# Shaping a nanobody interface against GrlR

The starting design is a 122-residue nanobody that lies across strands and adjoining loops of its target, the negative regulator GrlR.

Target sequence: MHEVKMRDGIYFVKFKSTIQDFGEGTVVVKDGVVNGGDYGFTYRGRVENNLLKLNAKQHDRNVVSVFGDISDYELILEVKPTDTGYDLVGNTEAIPGVVIQVKAKFIGDQLA

Starting nanobody: QVQLQESGGGSVQAGGSLTLSCAASGYTDGIVNMGWFRQAPGKENEGVAAIYISRGSLTYADSVKGRFTISRDNAKDTVYLRMNSLKPEDTAIYYCASVDLPSFDSDMKIYWGQGTQVTVSS

Structure prediction before any mutation:
Amino acid sequence: MHEVKMRDGIYFVKFKSTIQDFGEGTVVVKDGVVNGGDYGFTYRGRVENNLLKLNAKQHDRNVVSVFGDISDYELILEVKPTDTGYDLVGNTEAIPGVVIQVKAKFIGDQLA
Amino acid sequence: QVQLQESGGGSVQAGGSLTLSCAASGYTDGIVNMGWFRQAPGKENEGVAAIYISRGSLTYADSVKGRFTISRDNAKDTVYLRMNSLKPEDTAIYYCASVDLPSFDSDMKIYWGQGTQVTVSS
């Protein structure tokens, strides 16, 4: 049994859902902790037991989530390694029945 | 292809109960999520309850928490929605949905049932 640890570094992330594709951003991973954002949302989360629990919180009131006027929500994502980073798949309690897919591409080491 | 067959809808008085079922058939190996959406007259389609299959995670809309229970029969690719303490605002067409994702890098596909009417009278 192997636990997936996300490699420390800087990632470009693309978000897709069963409703529609909805965003791109940048996150930094350090010791299983994920921090980052895009032009509308801040992302903060932690990887444990092959799951990423990722909070998304609106920082720009002019940017509406694809889930409507939800400004603070949590994604629960399974993590799987790829050649260029990680693929993640899961859901959110914010919208029952929606599946979320995230493609994370490693784009560099962070400053030590 | 995935095909979904719903049953169990009908009319009931407020406070009553109904159980919906949804059987998936066809090429079901890639189903990662099954659940229920509903559309009330004049309203947008909304998620009601769902099971994310690999971890058995359940999600519910706030409006149904404590009243509705989703469950799955692993042997038959069938999900159930047990609806208790029904209210007139639960009146809607209920749609079963499944999400097919054979691998993490695949394109997601969503399949819908035909819908079943639930009517709750006061």

All structures and binding effects here are computed, and would need experiments to confirm them. Numbering is sequential along each chain, not an antibody scheme. Target residues are marked "target" or "GrlR"; all others are the nanobody's.

Of the three binding loops, CDR2 hydrogen-bonds to target Glu78 through Tyr52 and Ser54. CDR3 lays Phe104 across target residues 87–89 and Met108 against target residues 16–18. In CDR1, Asn33 touches target Val99.

Each design is compared with the parent sequence, meaning the best so far, and its swaps carry forward only if it does better.

## CDR2 and target Glu78

What do Y52A and S54T, both in CDR2, do?

Result: The modelled interface deteriorates sharply. Tyr52 covers target residues 89–91 and hydrogen-bonds to GrlR's Glu78 and Val89 backbone, whereas the small alanine hardly reaches that surface. Thr54 keeps serine's hydrogen bond, but the nanobody shifts. Lost bulk may contribute, though the swaps are not tested separately.

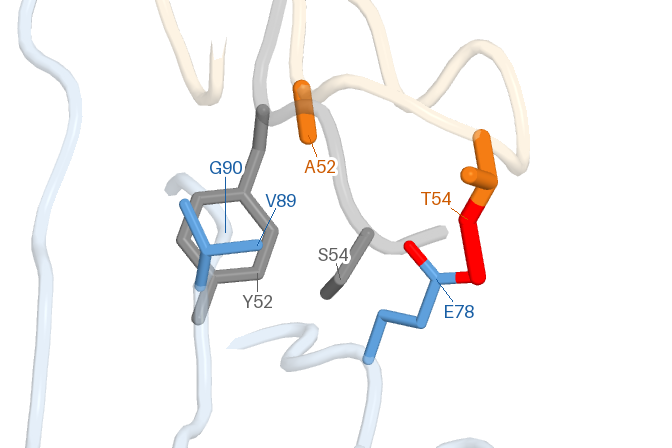
Y52A and S54T near target Glu78, Val89 and Gly90, with the old binder laid onto the new pose (old side chains gray, new orange, target blue). These views use one predicted model apiece and draw its polar contacts as dashes; the text counts only contacts that most of the models share.

How does CDR2 take Y52M with R55D?

Result: The predicted effect is negative. Met52 only grazes target Val89 and Gly90, and Asp55 gives up most of arginine's packing against target Leu51 and Glu78. A negative charge near that glutamate may also be unfavorable.

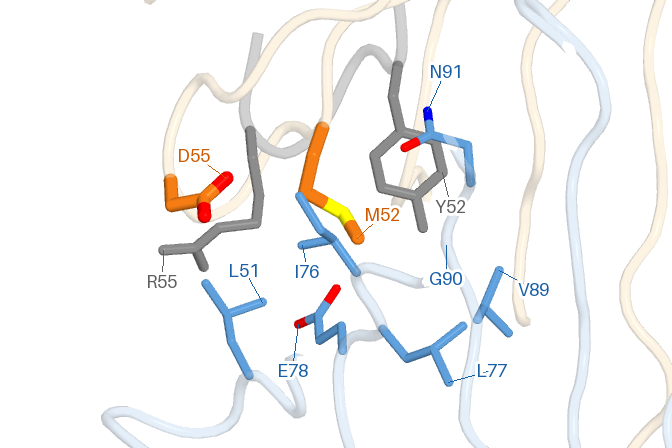
Y52M and R55D beside target Leu51, Glu78 and residues 89–91.

What follows from Y52M, S54L and R55S together?

Result: The modelled interface deteriorates. Met52 retains tyrosine's packing without its hydrogen bonds, while Ser55 and the Leu54 backbone both bond to target Glu78. Elsewhere, Phe104 loses target Lys80 and Asp87. These mixed changes offer no clear explanation.

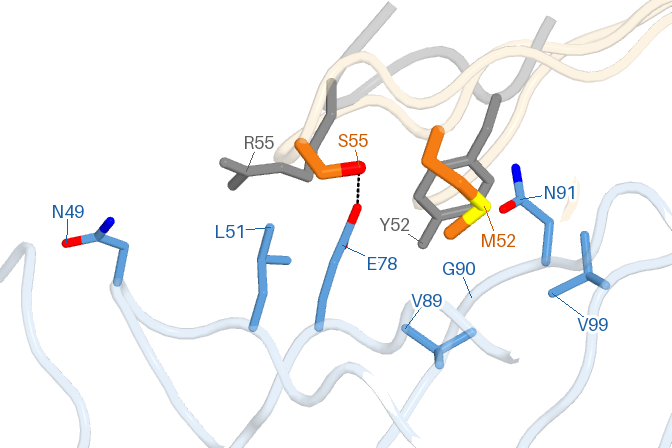
Y52M and R55S with target Leu51, Glu78, Val89 and Asn91.

## The target loops around Thr18 and Gly97

What happens with S54Y in CDR2 and M108F in CDR3?

Result: The predicted effect is strongly negative. Aromatic rings replace a small hydrogen-bond partner of target Glu78 and a flexible chain fitted against target Thr18, Val99 and Gln101. Crowding is possible, but the nanobody cannot be placed reliably, so its new contacts are unknown.

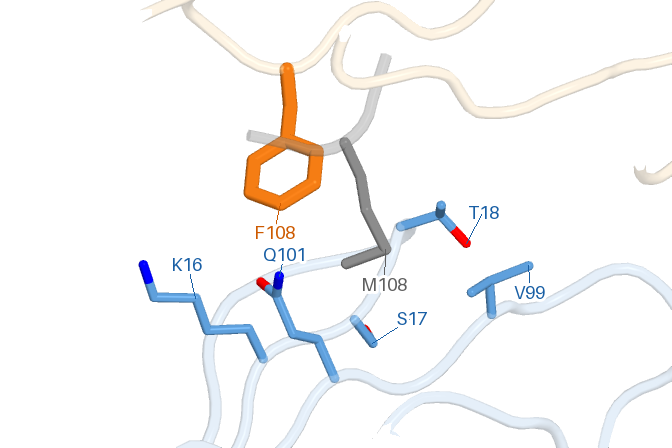
M108F laid onto the earlier pose, near target residues 16–18, Val99 and Gln101.

What about T59V in CDR2 with I110M in CDR3?

Result: The modelled interface improves, and both swaps enter the parent sequence. Valine, similar to threonine in shape but nonpolar, keeps the contacts with target Glu93 and Pro96. Met110 just reaches target Thr18, where isoleucine has no stable contact. Either may improve nonpolar packing. Asp105 also ends up near the like-charged target Asp87.

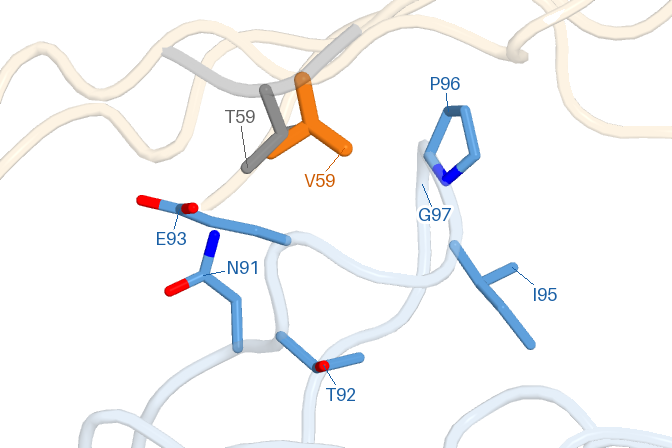
T59V beside target Glu93, Pro96 and Gly97.

How do N33Q in CDR1 and R55S in CDR2 fare?

Result: Their predicted effect is negative. The longer Gln33 adds hydrogen bonds to GrlR's Asn91 and Gly97 backbone. However, Arg55 in this parent bonds to GrlR's Asn91 and Ile76 backbone, and serine makes no lasting contact. Tyr52 also loses its packing against target Asn91, so the losses may outweigh the gains.

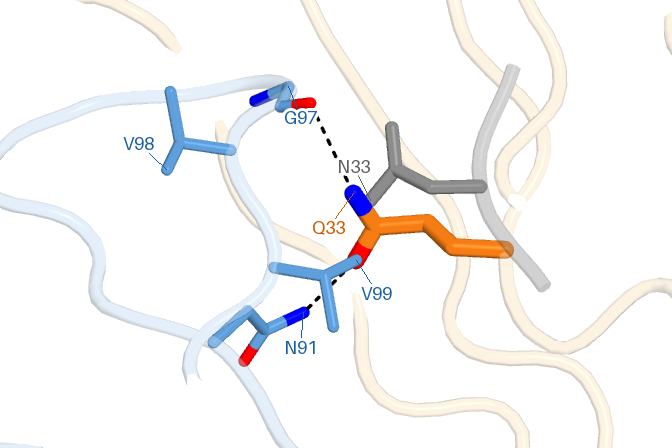
N33Q with target Asn91 and residues 97–99.

## The target strand from Asp87 to Asn91

What comes of V59T in CDR2 and F104P in CDR3?

Result: The modelled interface deteriorates. Thr59 touches the same residues as valine. Proline keeps only target Asp87 from phenylalanine's broad footprint and, with no backbone NH to donate, offers fewer ways to bond; the link to target Gln101 disappears. Either swap could be responsible.

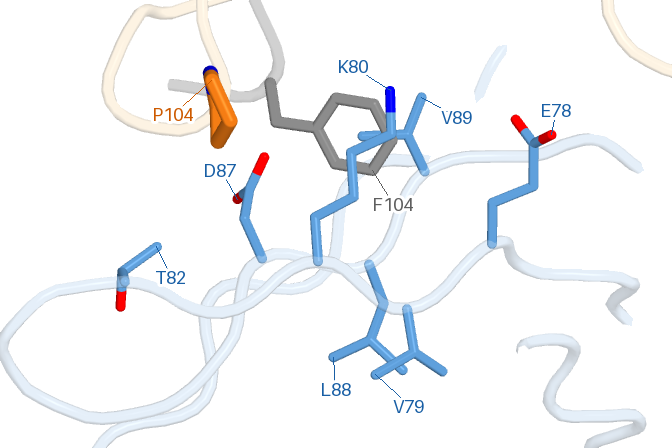
F104P near target Lys80 and residues 87–89.

What do Y52F in CDR2 and M110I in CDR3 do?

Result: The pair has a strongly negative predicted effect. Phenylalanine lacks the hydroxyl that bonds to target Glu78, and position 110 returns to its starting residue. No dependable binding arrangement emerges, so contacts cannot explain the size of the loss.

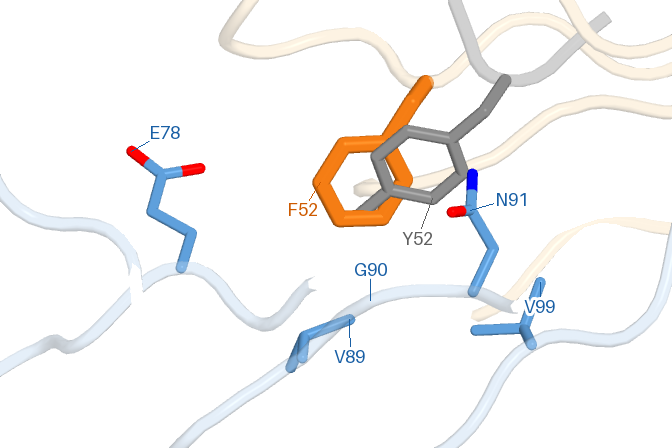
Y52F beside target Glu78 and residues 89–91.

How does CDR2 respond to Y52R with S54T?

Result: The modelled interface deteriorates greatly. Arg52 forms a salt bridge with target Glu78 and touches target Val89, but loses tyrosine's packing against target Gly90 and Asn91. Thr54 loses serine's hydrogen bond. An added charge pair apparently does not compensate.

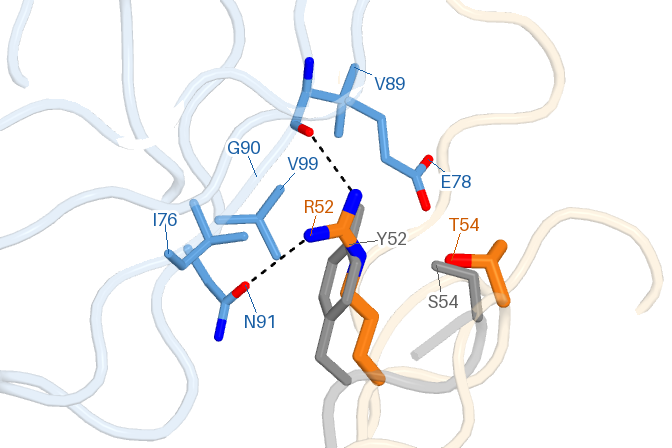
Y52R and S54T near target Ile76, Glu78 and Val89.

And Y52R with R55K, in the same loop?

Result: Again the predicted effect is strongly negative. Arg52 now both bridges to target Glu78 and covers target residues 89–91. Lys55 rests against that glutamate without arginine's hydrogen bonds to target Ile76 and Asn91. Preserving a charge need not preserve its contacts.

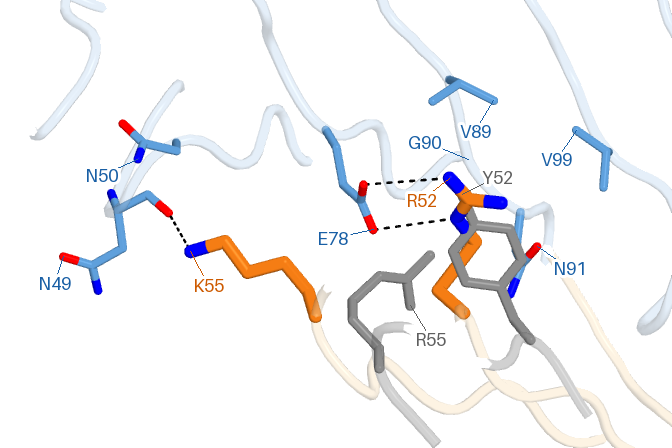
Y52R and R55K with target Glu78 and residues 89–91.

What follows from Y52N in CDR2 and D105T in CDR3?

Result: The modelled interface deteriorates severely. Thr105 removes a negative charge near target Asp87 and makes a backbone hydrogen bond to target Lys103. The short Asn52, however, loses the bond to target Glu78 and only brushes target Asn91, plausibly leaving the strand poorly covered.

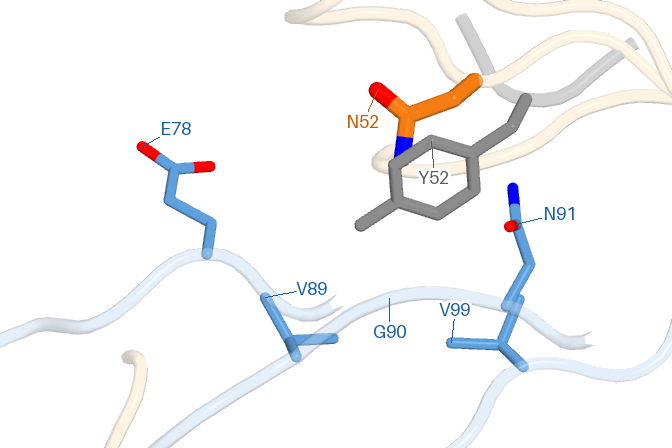
Y52N near target Glu78, Gly90 and Asn91.

What happens when N33Q in CDR1 joins Y52M and R55S in CDR2?

Result: The predicted effect is positive, and all three join the parent sequence. Gln33 bonds to GrlR's Asn91 and Gly97 backbone. Met52 gives up the bond to target Glu78 but covers target residues 89–91, while Ser55 makes only light contact. Ser57 and Val59 also engage target Asn91.

This design differs from the N33Q and R55S pair only by Y52M, so methionine helps in this setting, although earlier designs containing it lose. Its flexibility may let its neighbors settle around target Asn91.

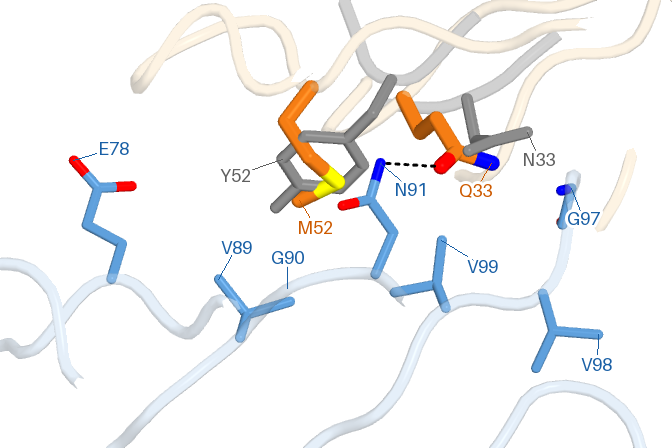
Y52M and N33Q with target Val89, Asn91, Gly97 and Val99.

## Around target Asn91 and Val99

How do Q33F in CDR1 and M108I in CDR3 fare?

Result: The modelled interface deteriorates sharply. Phe33 still touches target Val99, but its ring cannot make glutamine's hydrogen bonds. The branched Ile108 gains a backbone bond to target Gln101 while losing target Ser17 and Val99. Met52 and Ser57 also release target Asn91, suggesting that these contacts depend on one another.

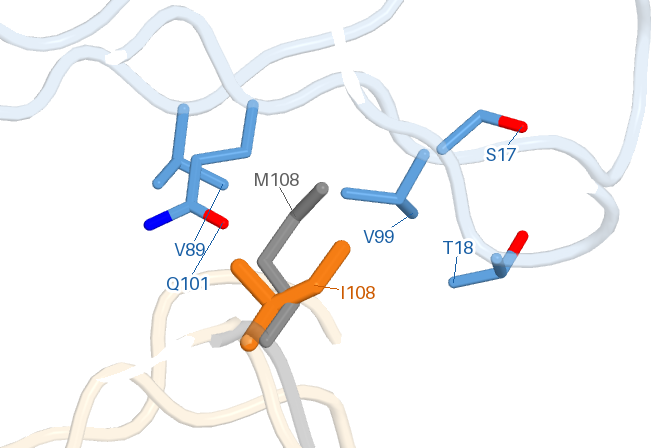
M108I near target Ser17, Thr18, Val99 and Gln101, with the old binder laid onto the new pose.

What do S54R and S57N bring to CDR2?

Result: The modelled interface improves, and both swaps carry forward. Arg54 replaces serine's hydrogen bond to target Glu78 with packing; their opposite charges may help, though no salt bridge appears. The larger Asn57 keeps the bond to target Asn91 and also reaches target Ile76. Neither swap can be credited alone.

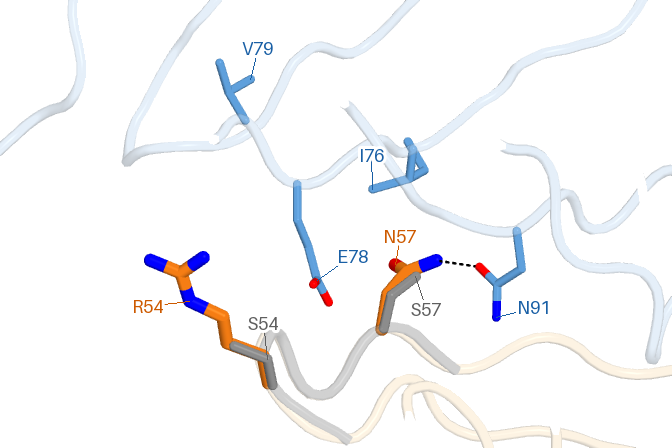
S57N and S54R beside target Ile76, Glu78 and Asn91.

## CDR3 and the target strand from Gln101 to Lys103

What comes of A50G in CDR2 with V99L and F104L in CDR3?

Result: The predicted effect is strongly negative. Position 50 remains a marginal contact, and Leu99 keeps valine's partners. Leu104 touches only target Lys80, losing the backbone bonds to target Gln101 and Lys103. Gln33 also loses its bond to target Gly97, so the cause may extend beyond CDR3.

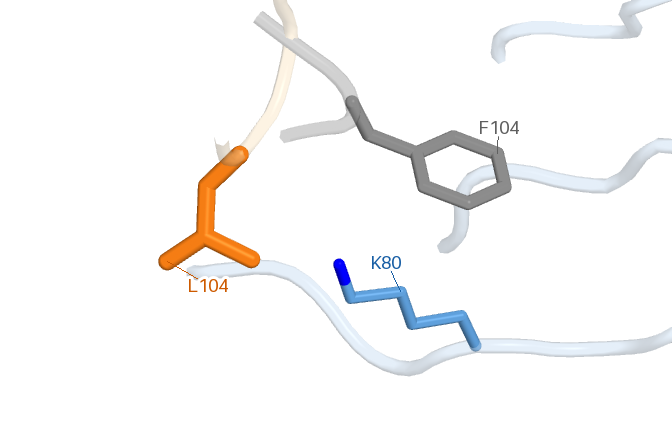
F104L and target Lys80, with the old binder laid onto the new pose.

What about L58R in CDR2 and F104W in CDR3?

Result: The predicted effect is about neutral, and the parent sequence stays. Neither residue at 58 holds a target contact. Trp104 preserves the backbone bonds and packing against target residues 87–89, suggesting room for a larger ring. Asp105 loses its salt bridge to target Lys103.

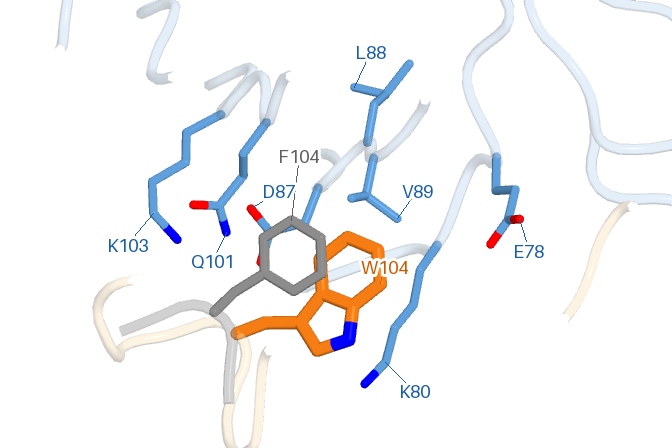
F104W with target Lys80, residues 87–89, Gln101 and Lys103.

How do R54N in CDR2 and F104N in CDR3 fare?

Result: The modelled interface is about as good as before, so the parent sequence remains. Asn54 touches target Glu78 as arginine does. Asn104 has no stable contact, while Asp107 gains a salt bridge to target Lys16 that may compensate. Lost phenylalanine packing alone therefore seems insufficient to explain the proline and leucine designs.

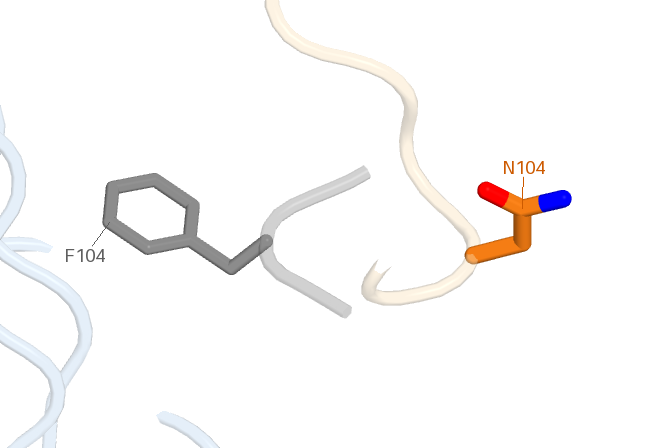
F104N with the old binder laid onto the new pose and no target residue close enough to draw.

What follows from Q33T in CDR1 and D105W in CDR3?

Result: The modelled interface deteriorates greatly. Trp105 trades the salt bridge to target Lys103 for broad packing across target residues 14–16 and 101–103. The shorter Thr33 loses the bonds to target Asn91 and Gly97. The added surface apparently does not make up for the lost polar contacts.

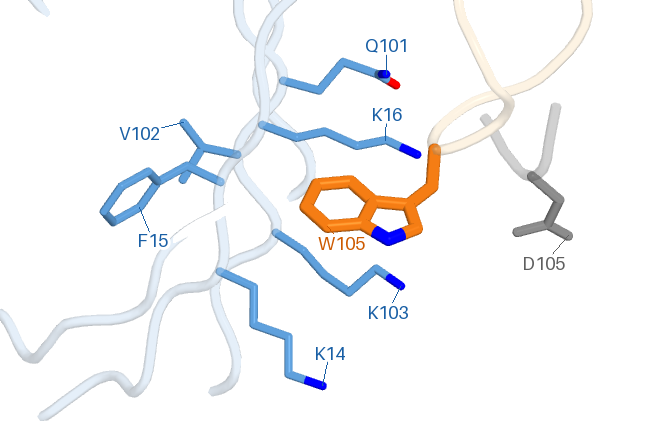
D105W near target residues 14–16 and 101–103, with the old binder laid onto the new pose.

## The whole interface

The best design carries N33Q, Y52M, S54R, R55S, S57N, T59V and I110M. Its interface is modelled with confidence and improves greatly on the start.

Final nanobody: QVQLQESGGGSVQAGGSLTLSCAASGYTDGIVQMGWFRQAPGKENEGVAAIMIRSGNLVYADSVKGRFTISRDNAKDTVYLRMNSLKPEDTAIYYCASVDLPSFDSDMKMYWGQGTQVTVSS

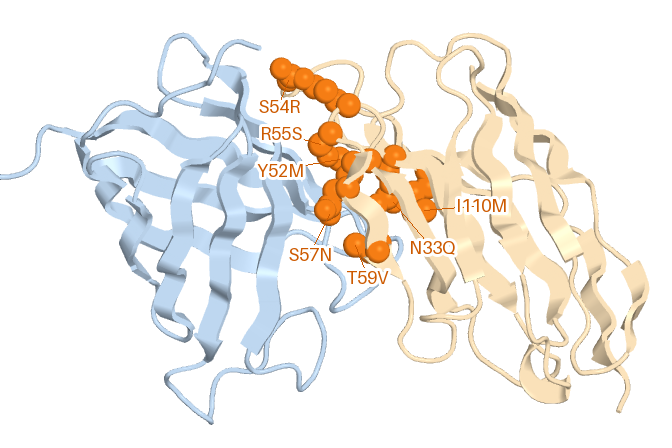
The final complex, with GrlR pale blue, the nanobody pale orange and side chains that differ from the start as orange spheres.

The predictions favor a binder that surrounds target Asn91: hydrogen-bonding amides at 33 and 57, a flexible methionine at 52 and a compact nonpolar residue at 59. Beside target Glu78, they favor Arg54 packing and Ser55 hydrogen bonding, with asparagine apparently tolerated at 54. These preferences come as combinations, since Gln33, Met52 and Ser55 each also appear in losing designs.

In CDR3, the favored design keeps methionines at 108 and 110 against target Thr18, and Asp105 opposite target Lys103. An aromatic ring at 104 covers target residues 87–89 but does not appear essential.

The predictions disfavor designs that put short side chains or arginine at 52, remove Gln33's hydrogen bonds or replace Met108, although each of these is tested only alongside other swaps.